# Nanobody substitutions against a DUF4258 protein

The target is a bacterial DUF4258 domain-containing protein.

Target sequence: MLKEREISEEWVWRTINNSDWENIGEDNNIHYFKSIVEHKEQVLHVVVNPHISPKKVVTVFFDRRARRQK

Starting nanobody, numbered sequentially along the chain: QWQLVESGGGLVQAGGSLRLSCTASGFTDFRRFTGWYRQTAGNEREWVAFILRNGLTQYADSVEGRFTISRDNAKNTVYLQMNSLKPEDTAVYYCAASRFEGRGLVLADYWGQGTPVTVSS

Folding the sequences together gives this model.
């Protein structure tokens, strides 16, 4: 997943551990968002399923439609 | 050294209330995700509630409306207020904090030792 999309694990680390914003989606997963300066300031979108142990990263992608909601 | 310590469990009659506490020491990031889980004998741990860094919360359907998760950042403590308790809420309750540590596509979970709750009819 990360390798196929050329996404650095460090960017995922930043997005989960130090997100710019987060929400709970209609899928009941946690959605983390971070603008990645090294990647044209594109927003990395990381989805985590928090209901299982260990919690899993469900998907990671750059999200062109993401907008910060206060 | 990281520690999570649960407290507040005990024996209570159905309809009663308990407040569980989870206090973190050594964690600098416990605010990112803190959740409550519970486990009955012979079963997997079941998610109960969580609170995010921005204060958003979610509850399992079985406890929504009866349980409230909250956080006191000054005390590094997360609470689970449990009202209108039912016998099916009997379990060992665990708090967990989670962080991504870059070891595959899973988060590292850190658990307390658990606090038992028994709800009698």

All structures and binding effects here, however plausible, are computed rather than measured.

## 1. L105E, L107W, D109V

In the binder's CDR3 loop, Leu105 and Leu107 pair backbones with target Val57 and Lys55, while Asp109 forms a salt bridge with that lysine. What does replacing all three do?

Result: Predicted affinity falls, and the starting design remains the current lead. Trp107 still packs against the target, but both backbone pairings and the salt bridge disappear, probably explaining the loss.

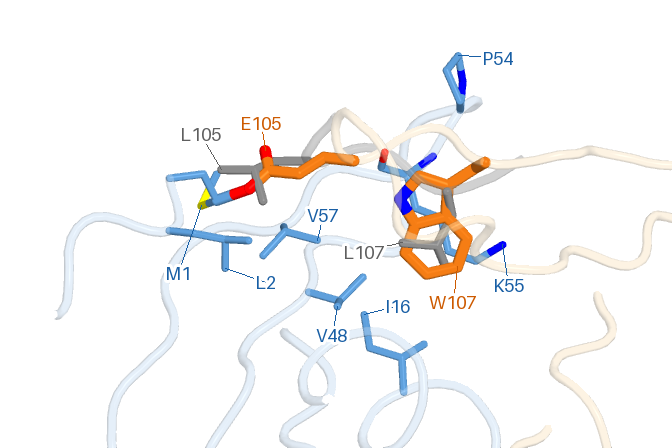
L107W and L105E, with old side chains gray and new ones orange, beside target Met1, Ile16, Lys55 and Val57 in blue. Throughout, dashed lines are the polar contacts of just the one model drawn; the text follows the consensus of the predictions, so the two can differ.

## 2. F33V, F100Y

Binder Phe33 touches target Ile30, Pro50 and Lys55; Phe100 lies against target Val12, Trp13, Ile16 and Val57. How does shrinking one and adding a hydroxyl to the other fare?

Result: The calculation favors this candidate, which becomes the current lead. Val33 retains only target Ile30, while Tyr100 gains a hydrogen bond to target Glu9. That bond may help, though neither substitution is tested alone.

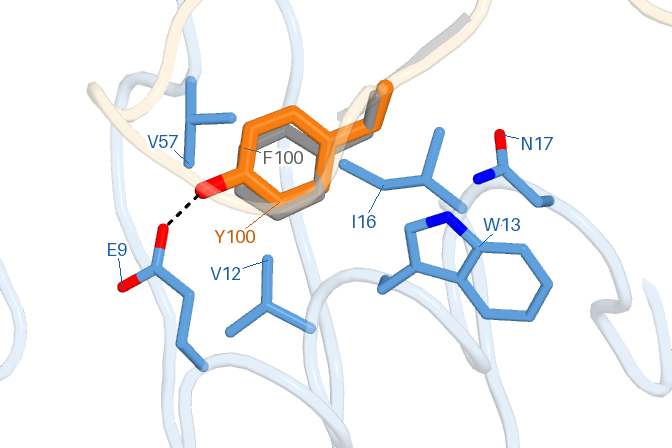
F100Y beside target Glu9, Val12, Trp13 and Ile16.

## 3. L56S

Binder Leu56, in CDR2, only grazes target Glu22, Asn23 and Ile24. Does a small polar replacement matter?

Result: The substitution is predicted to be harmless but is not kept. Ser56 merely brushes target Ile24, suggesting that neither side chain contributes much.

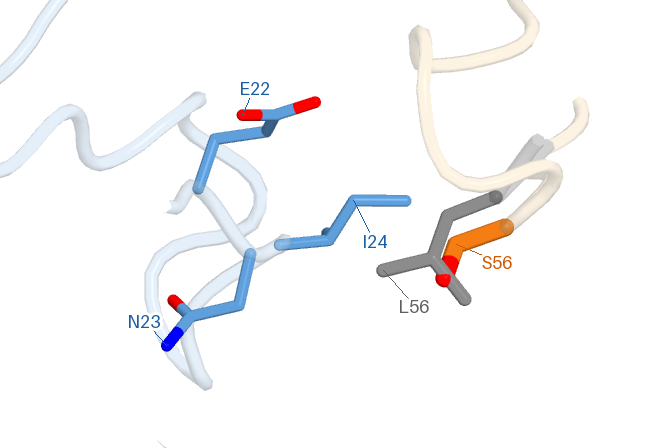
L56S near target Glu22, Asn23 and Ile24.

## 4. G102F, L105F, L107F

Binder Gly102 skims target Glu9 and Trp13. Leu105 meets target Met1 and Val57, and Leu107 meets target Ile16, Val48 and Lys55. How do three phenylalanines compare?

Result: This candidate is a far poorer predicted binder. All three rings find contacts, but both backbone pairings, the salt bridge and binder Tyr100's bond to target Glu9 vanish. The added bulk probably displaces the loop.

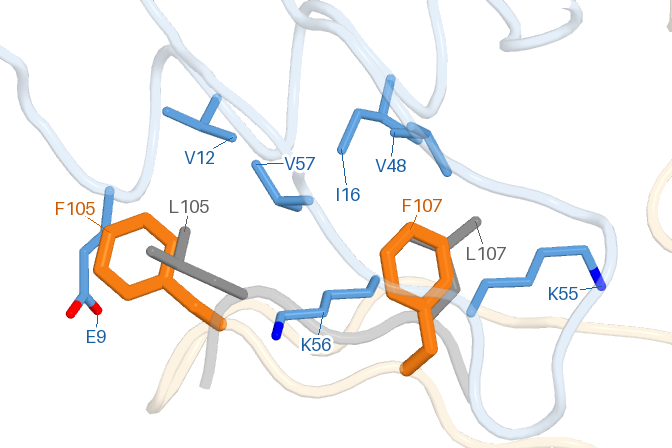
L107F and L105F among target Val12, Ile16, Lys55 and Val57.

## 5. R32A, L56S, T57F

Binder Arg32, in CDR1, hydrogen-bonds to the backbone of target Asn17, while Leu56 and Thr57 hardly reach target Ile24. What happens when they change together?

Result: Predicted affinity rises, making this the current lead. Ala32 has no steady contact, Ser56 rests against target Ile24, and Phe57 stays peripheral. Binder Arg53 gains a hydrogen bond to target Ser19. The loops may settle better, but the contacts single out no cause.

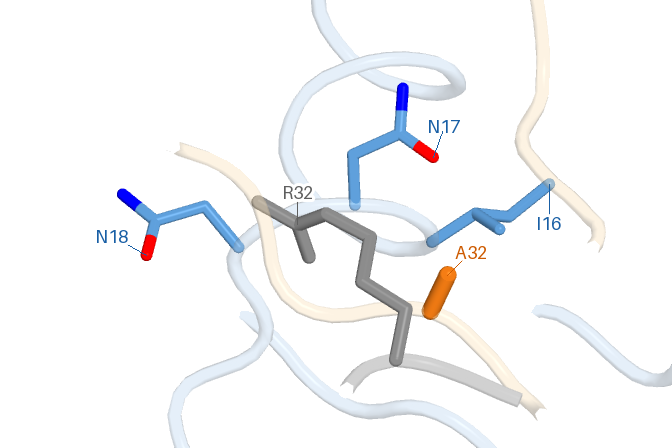
R32A beside target Ile16, Asn17 and Asn18.

## 6. L107I, D109G

Binder Leu107 contacts target Ile16, Val48 and Lys55, whose charge binder Asp109 balances. What follows from a leucine isomer and a glycine?

Result: The pair is strongly disfavored by the calculation. Ile107 keeps its backbone pairing but trades target Ile16 for Val57. Target Lys55 loses its salt bridge and its hydrogen bond with binder Tyr37, plausibly leaving its charge poorly compensated.

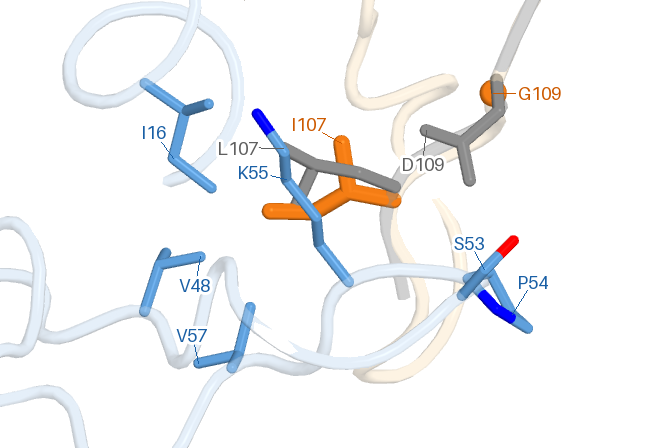
L107I and D109G around target Ile16, Val48 and Lys55.

## 7. S56N, Y100M

Binder Ser56 touches target Ile24, and Tyr100 lies along the target helix, bonding to its Glu9. How do an amide and a flexible hydrophobic chain perform?

Result: Predicted affinity falls sharply. Asn56 loses steady contact. Met100 still touches target Val12, Trp13 and Ile16 but lacks the Glu9 bond. Losing the ring and hydroxyl may matter, though either substitution could contribute.

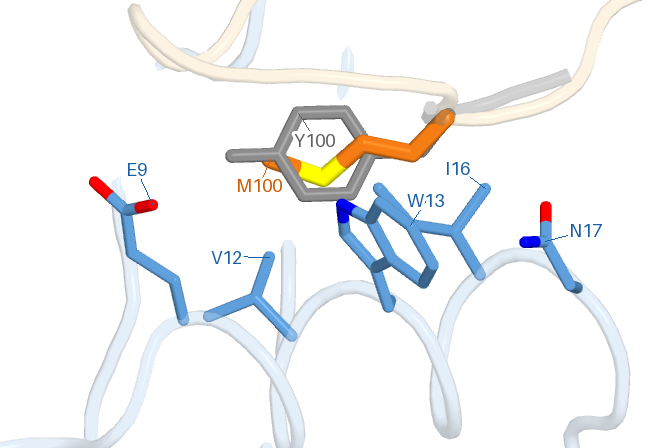
Y100M against target Glu9, Val12, Trp13 and Ile16.

## 8. F50L, R99I, R103K

Binder Phe50 covers target Ile24, Ile30 and Pro50. Arg99 brushes target Trp13 and Asn17, and Arg103 grazes target Glu9. Do smaller side chains shift the prediction?

Result: Predicted affinity is about unchanged, and the current lead stays. Leu50 keeps only target Pro50, while Ile99 and Lys103 remain marginal. The ring's wider coverage seems dispensable in this combination.

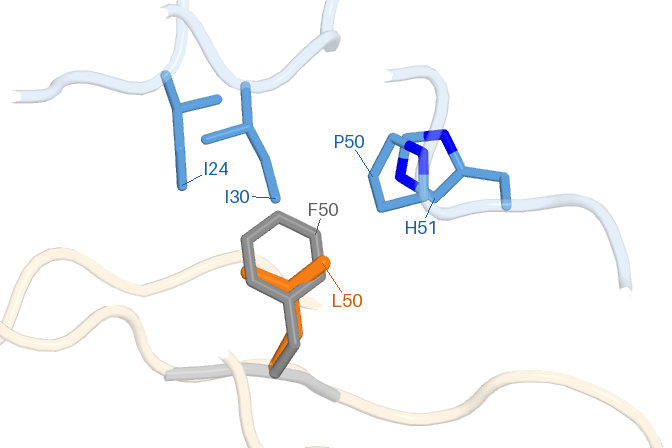
F50L near target Ile24, Ile30 and Pro50.

## 9. F30D, V33F, Q58L

Binder Phe30 touches target Asn17, Val33 meets target Ile30 and Lys55, and Gln58 hydrogen-bonds to target Asn28 and His51. What is the effect of these substitutions?

Result: They are predicted to weaken binding greatly. Phe33 adds target Pro50, but Asp30 disengages, and Leu58 touches target Ile24 without either hydrogen bond. The losses probably outweigh the added packing.

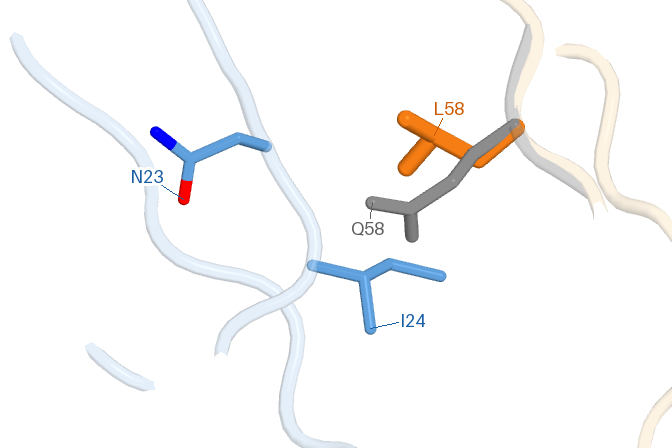
Q58L near target Asn23 and Ile24, with the old binder laid onto the new pose.

## 10. Y100K, R103N

Binder Tyr100 bonds to target Glu9 and covers Val12, Trp13 and Ile16 on the same helix. Binder Arg103 scarcely reaches that glutamate. What if the positive charge moves to position 100?

Result: The change is predicted to be very harmful. Lys100 touches only target Trp13, and Asn103 makes no lasting contact. Lysine appears ill suited to this largely hydrophobic patch.

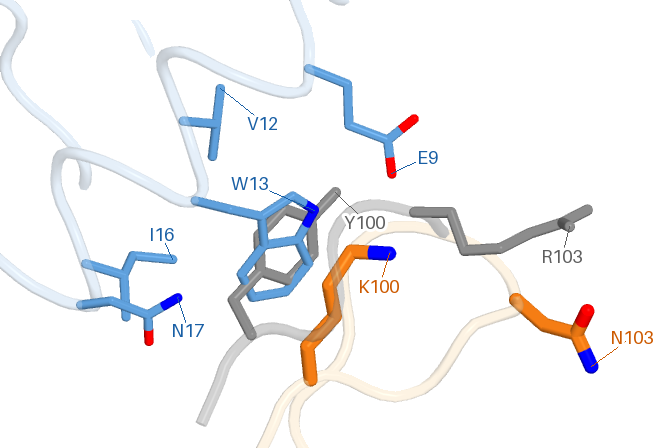
Y100K and R103N beside target Glu9, Trp13 and Ile16.

## 11. V33Y

Binder Val33 sits against target Ile30 and Lys55. How does a large aromatic side chain fare here?

Result: This candidate is a better predicted binder and becomes the current lead. Tyr33 also reaches target Pro50, probably filling the space more fully. Phenylalanine touches the same three residues, so any role for the hydroxyl is unclear.

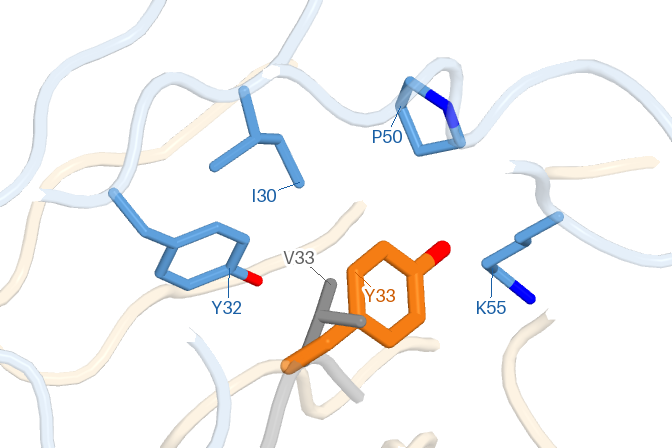
V33Y among target Ile30, Tyr32, Pro50 and Lys55.

## 12. V106G

Binder Val106 leans on target Pro54. What does removing its side chain do?

Result: The calculation is indifferent, and valine stays. Gly106 only grazes target Lys55, while the backbone of binder Gly104 gains a possibly compensating hydrogen bond to target Glu9.

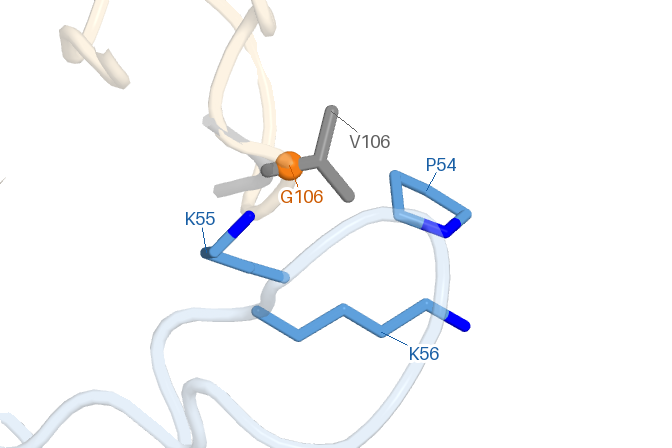
V106G beside target Pro54, Lys55 and Lys56.

## 13. S56D, G102T, L105W

Binder Ser56 lightly touches target Ile24, Gly102 skims target Glu9 and Trp13, and Leu105 contacts target Met1, Leu2 and Val57. How do larger residues compare?

Result: The candidate is disfavored by the calculation. Asp56 meets target Ile24, Thr102 stays marginal, and Trp105 trades target Met1 for Val60 while keeping its backbone pairing. These contacts do not explain the decline.

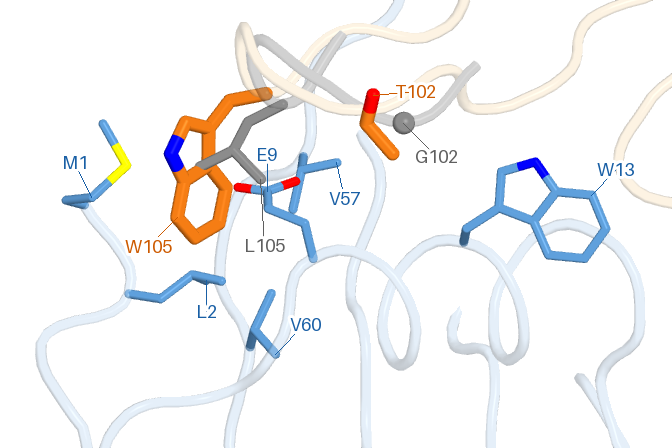
L105W and G102T near target Leu2, Glu9, Val57 and Val60.

## 14. Y100R, G104Y

Binder Tyr100 hydrogen-bonds to target Glu9, which binder Gly104 just brushes. What happens when arginine faces this acid and tyrosine replaces the glycine?

Result: Predicted affinity falls steeply. Arg100 forms a salt bridge with target Glu9 but loses target Val12, Ile16 and both backbone hydrogen bonds. Tyr104 hardly engages. Charge pairing apparently cannot replace the ring's fit.

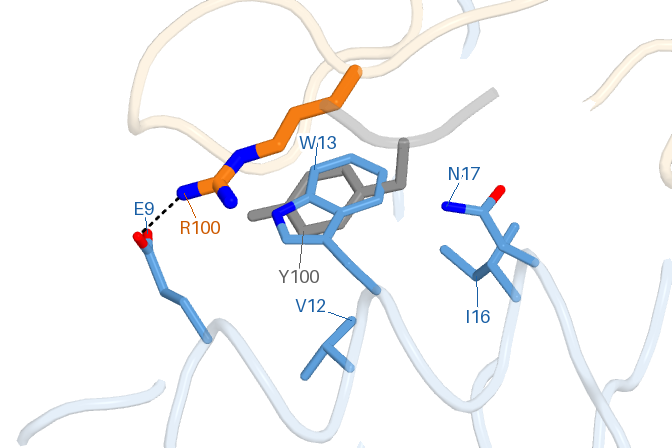
Y100R beside target Glu9, Val12, Trp13 and Ile16.

## 15. N54Y

Binder Asn54, in CDR2, makes several hydrogen bonds with target Glu22. How does tyrosine compare?

Result: Predicted binding holds about level, so asparagine stays. Tyr54 keeps one of those bonds, adds another to the backbone of target Ser19, and lies along target residues 19–22. Broader packing may offset the lost bonds.

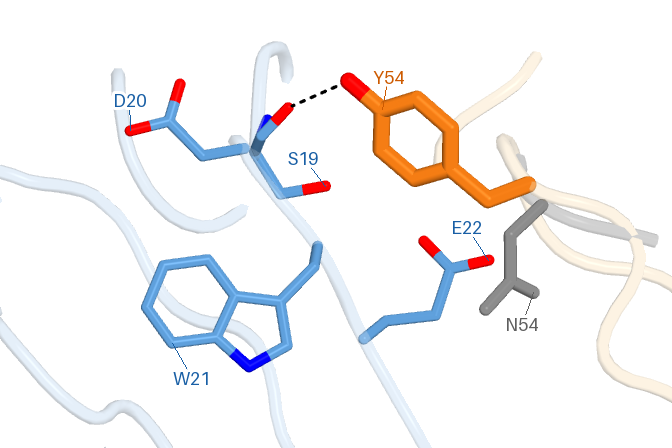
N54Y along target Ser19, Asp20, Trp21 and Glu22.

## 16. F57D, R99D

Binder Phe57 grazes target Ile24, and Arg99 rests against target Asn17. What do two aspartates bring?

Result: The pair is predicted to weaken binding and is not kept. Asp57 remains peripheral, and Asp99 scarcely reaches target Asn17. Lost packing or added negative charge could be responsible.

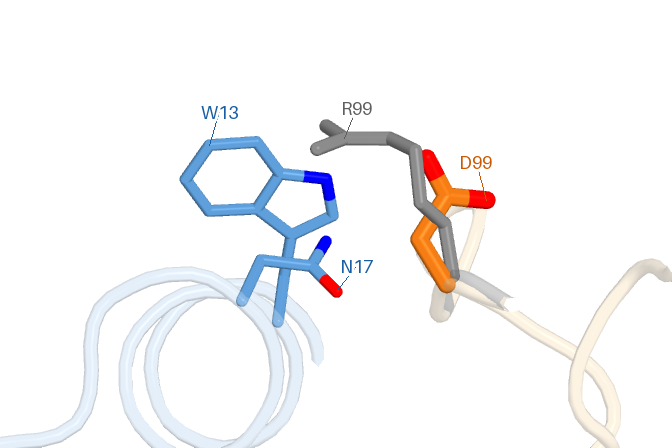
R99D near target Trp13 and Asn17.

## What the predictions favor

Candidate 11 is the best overall and a far better predicted binder than the start. It carries R32A, F33Y, L56S, T57F and F100Y, and its interface is modelled with confidence.

Final sequence: QWQLVESGGGLVQAGGSLRLSCTASGFTDFRAYTGWYRQTAGNEREWVAFILRNGSFQYADSVEGRFTISRDNAKNTVYLQMNSLKPEDTAVYYCAASRYEGRGLVLADYWGQGTPVTVSS

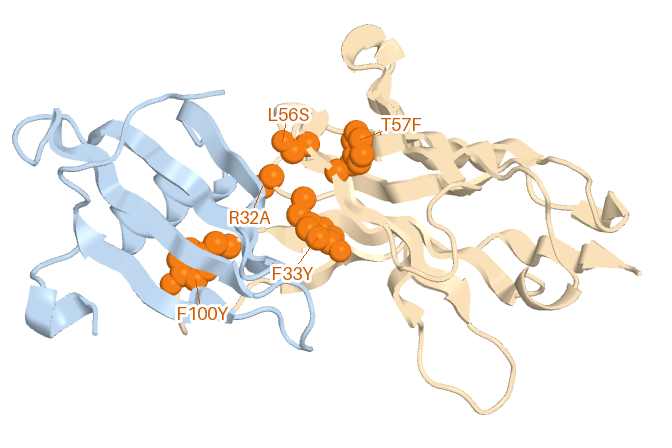
The final complex, with the target pale blue, the binder pale orange and side chains differing from the start as orange spheres.

The predictions favor tyrosine at binder position 100, covering target Val12, Trp13 and Ile16 while bonding to target Glu9. They also favor binder leucines at 105 and 107, paired by backbone with target Val57 and Lys55. Around that lysine, the preferred binder residues are acidic Asp109, hydrogen-bonding Tyr37 and Ser98, and aromatic Tyr33, the only gain isolated by a single substitution. Binder Gln58 supplies an amide for target Asn28 and His51.

Binder positions 50, 54, 56 and 106 tolerate some change. Judging from combined substitutions, the things to avoid are methionine or positive charge at 100, bulky rings at 105 and 107, and loss of the polar side chains at 58 and 109.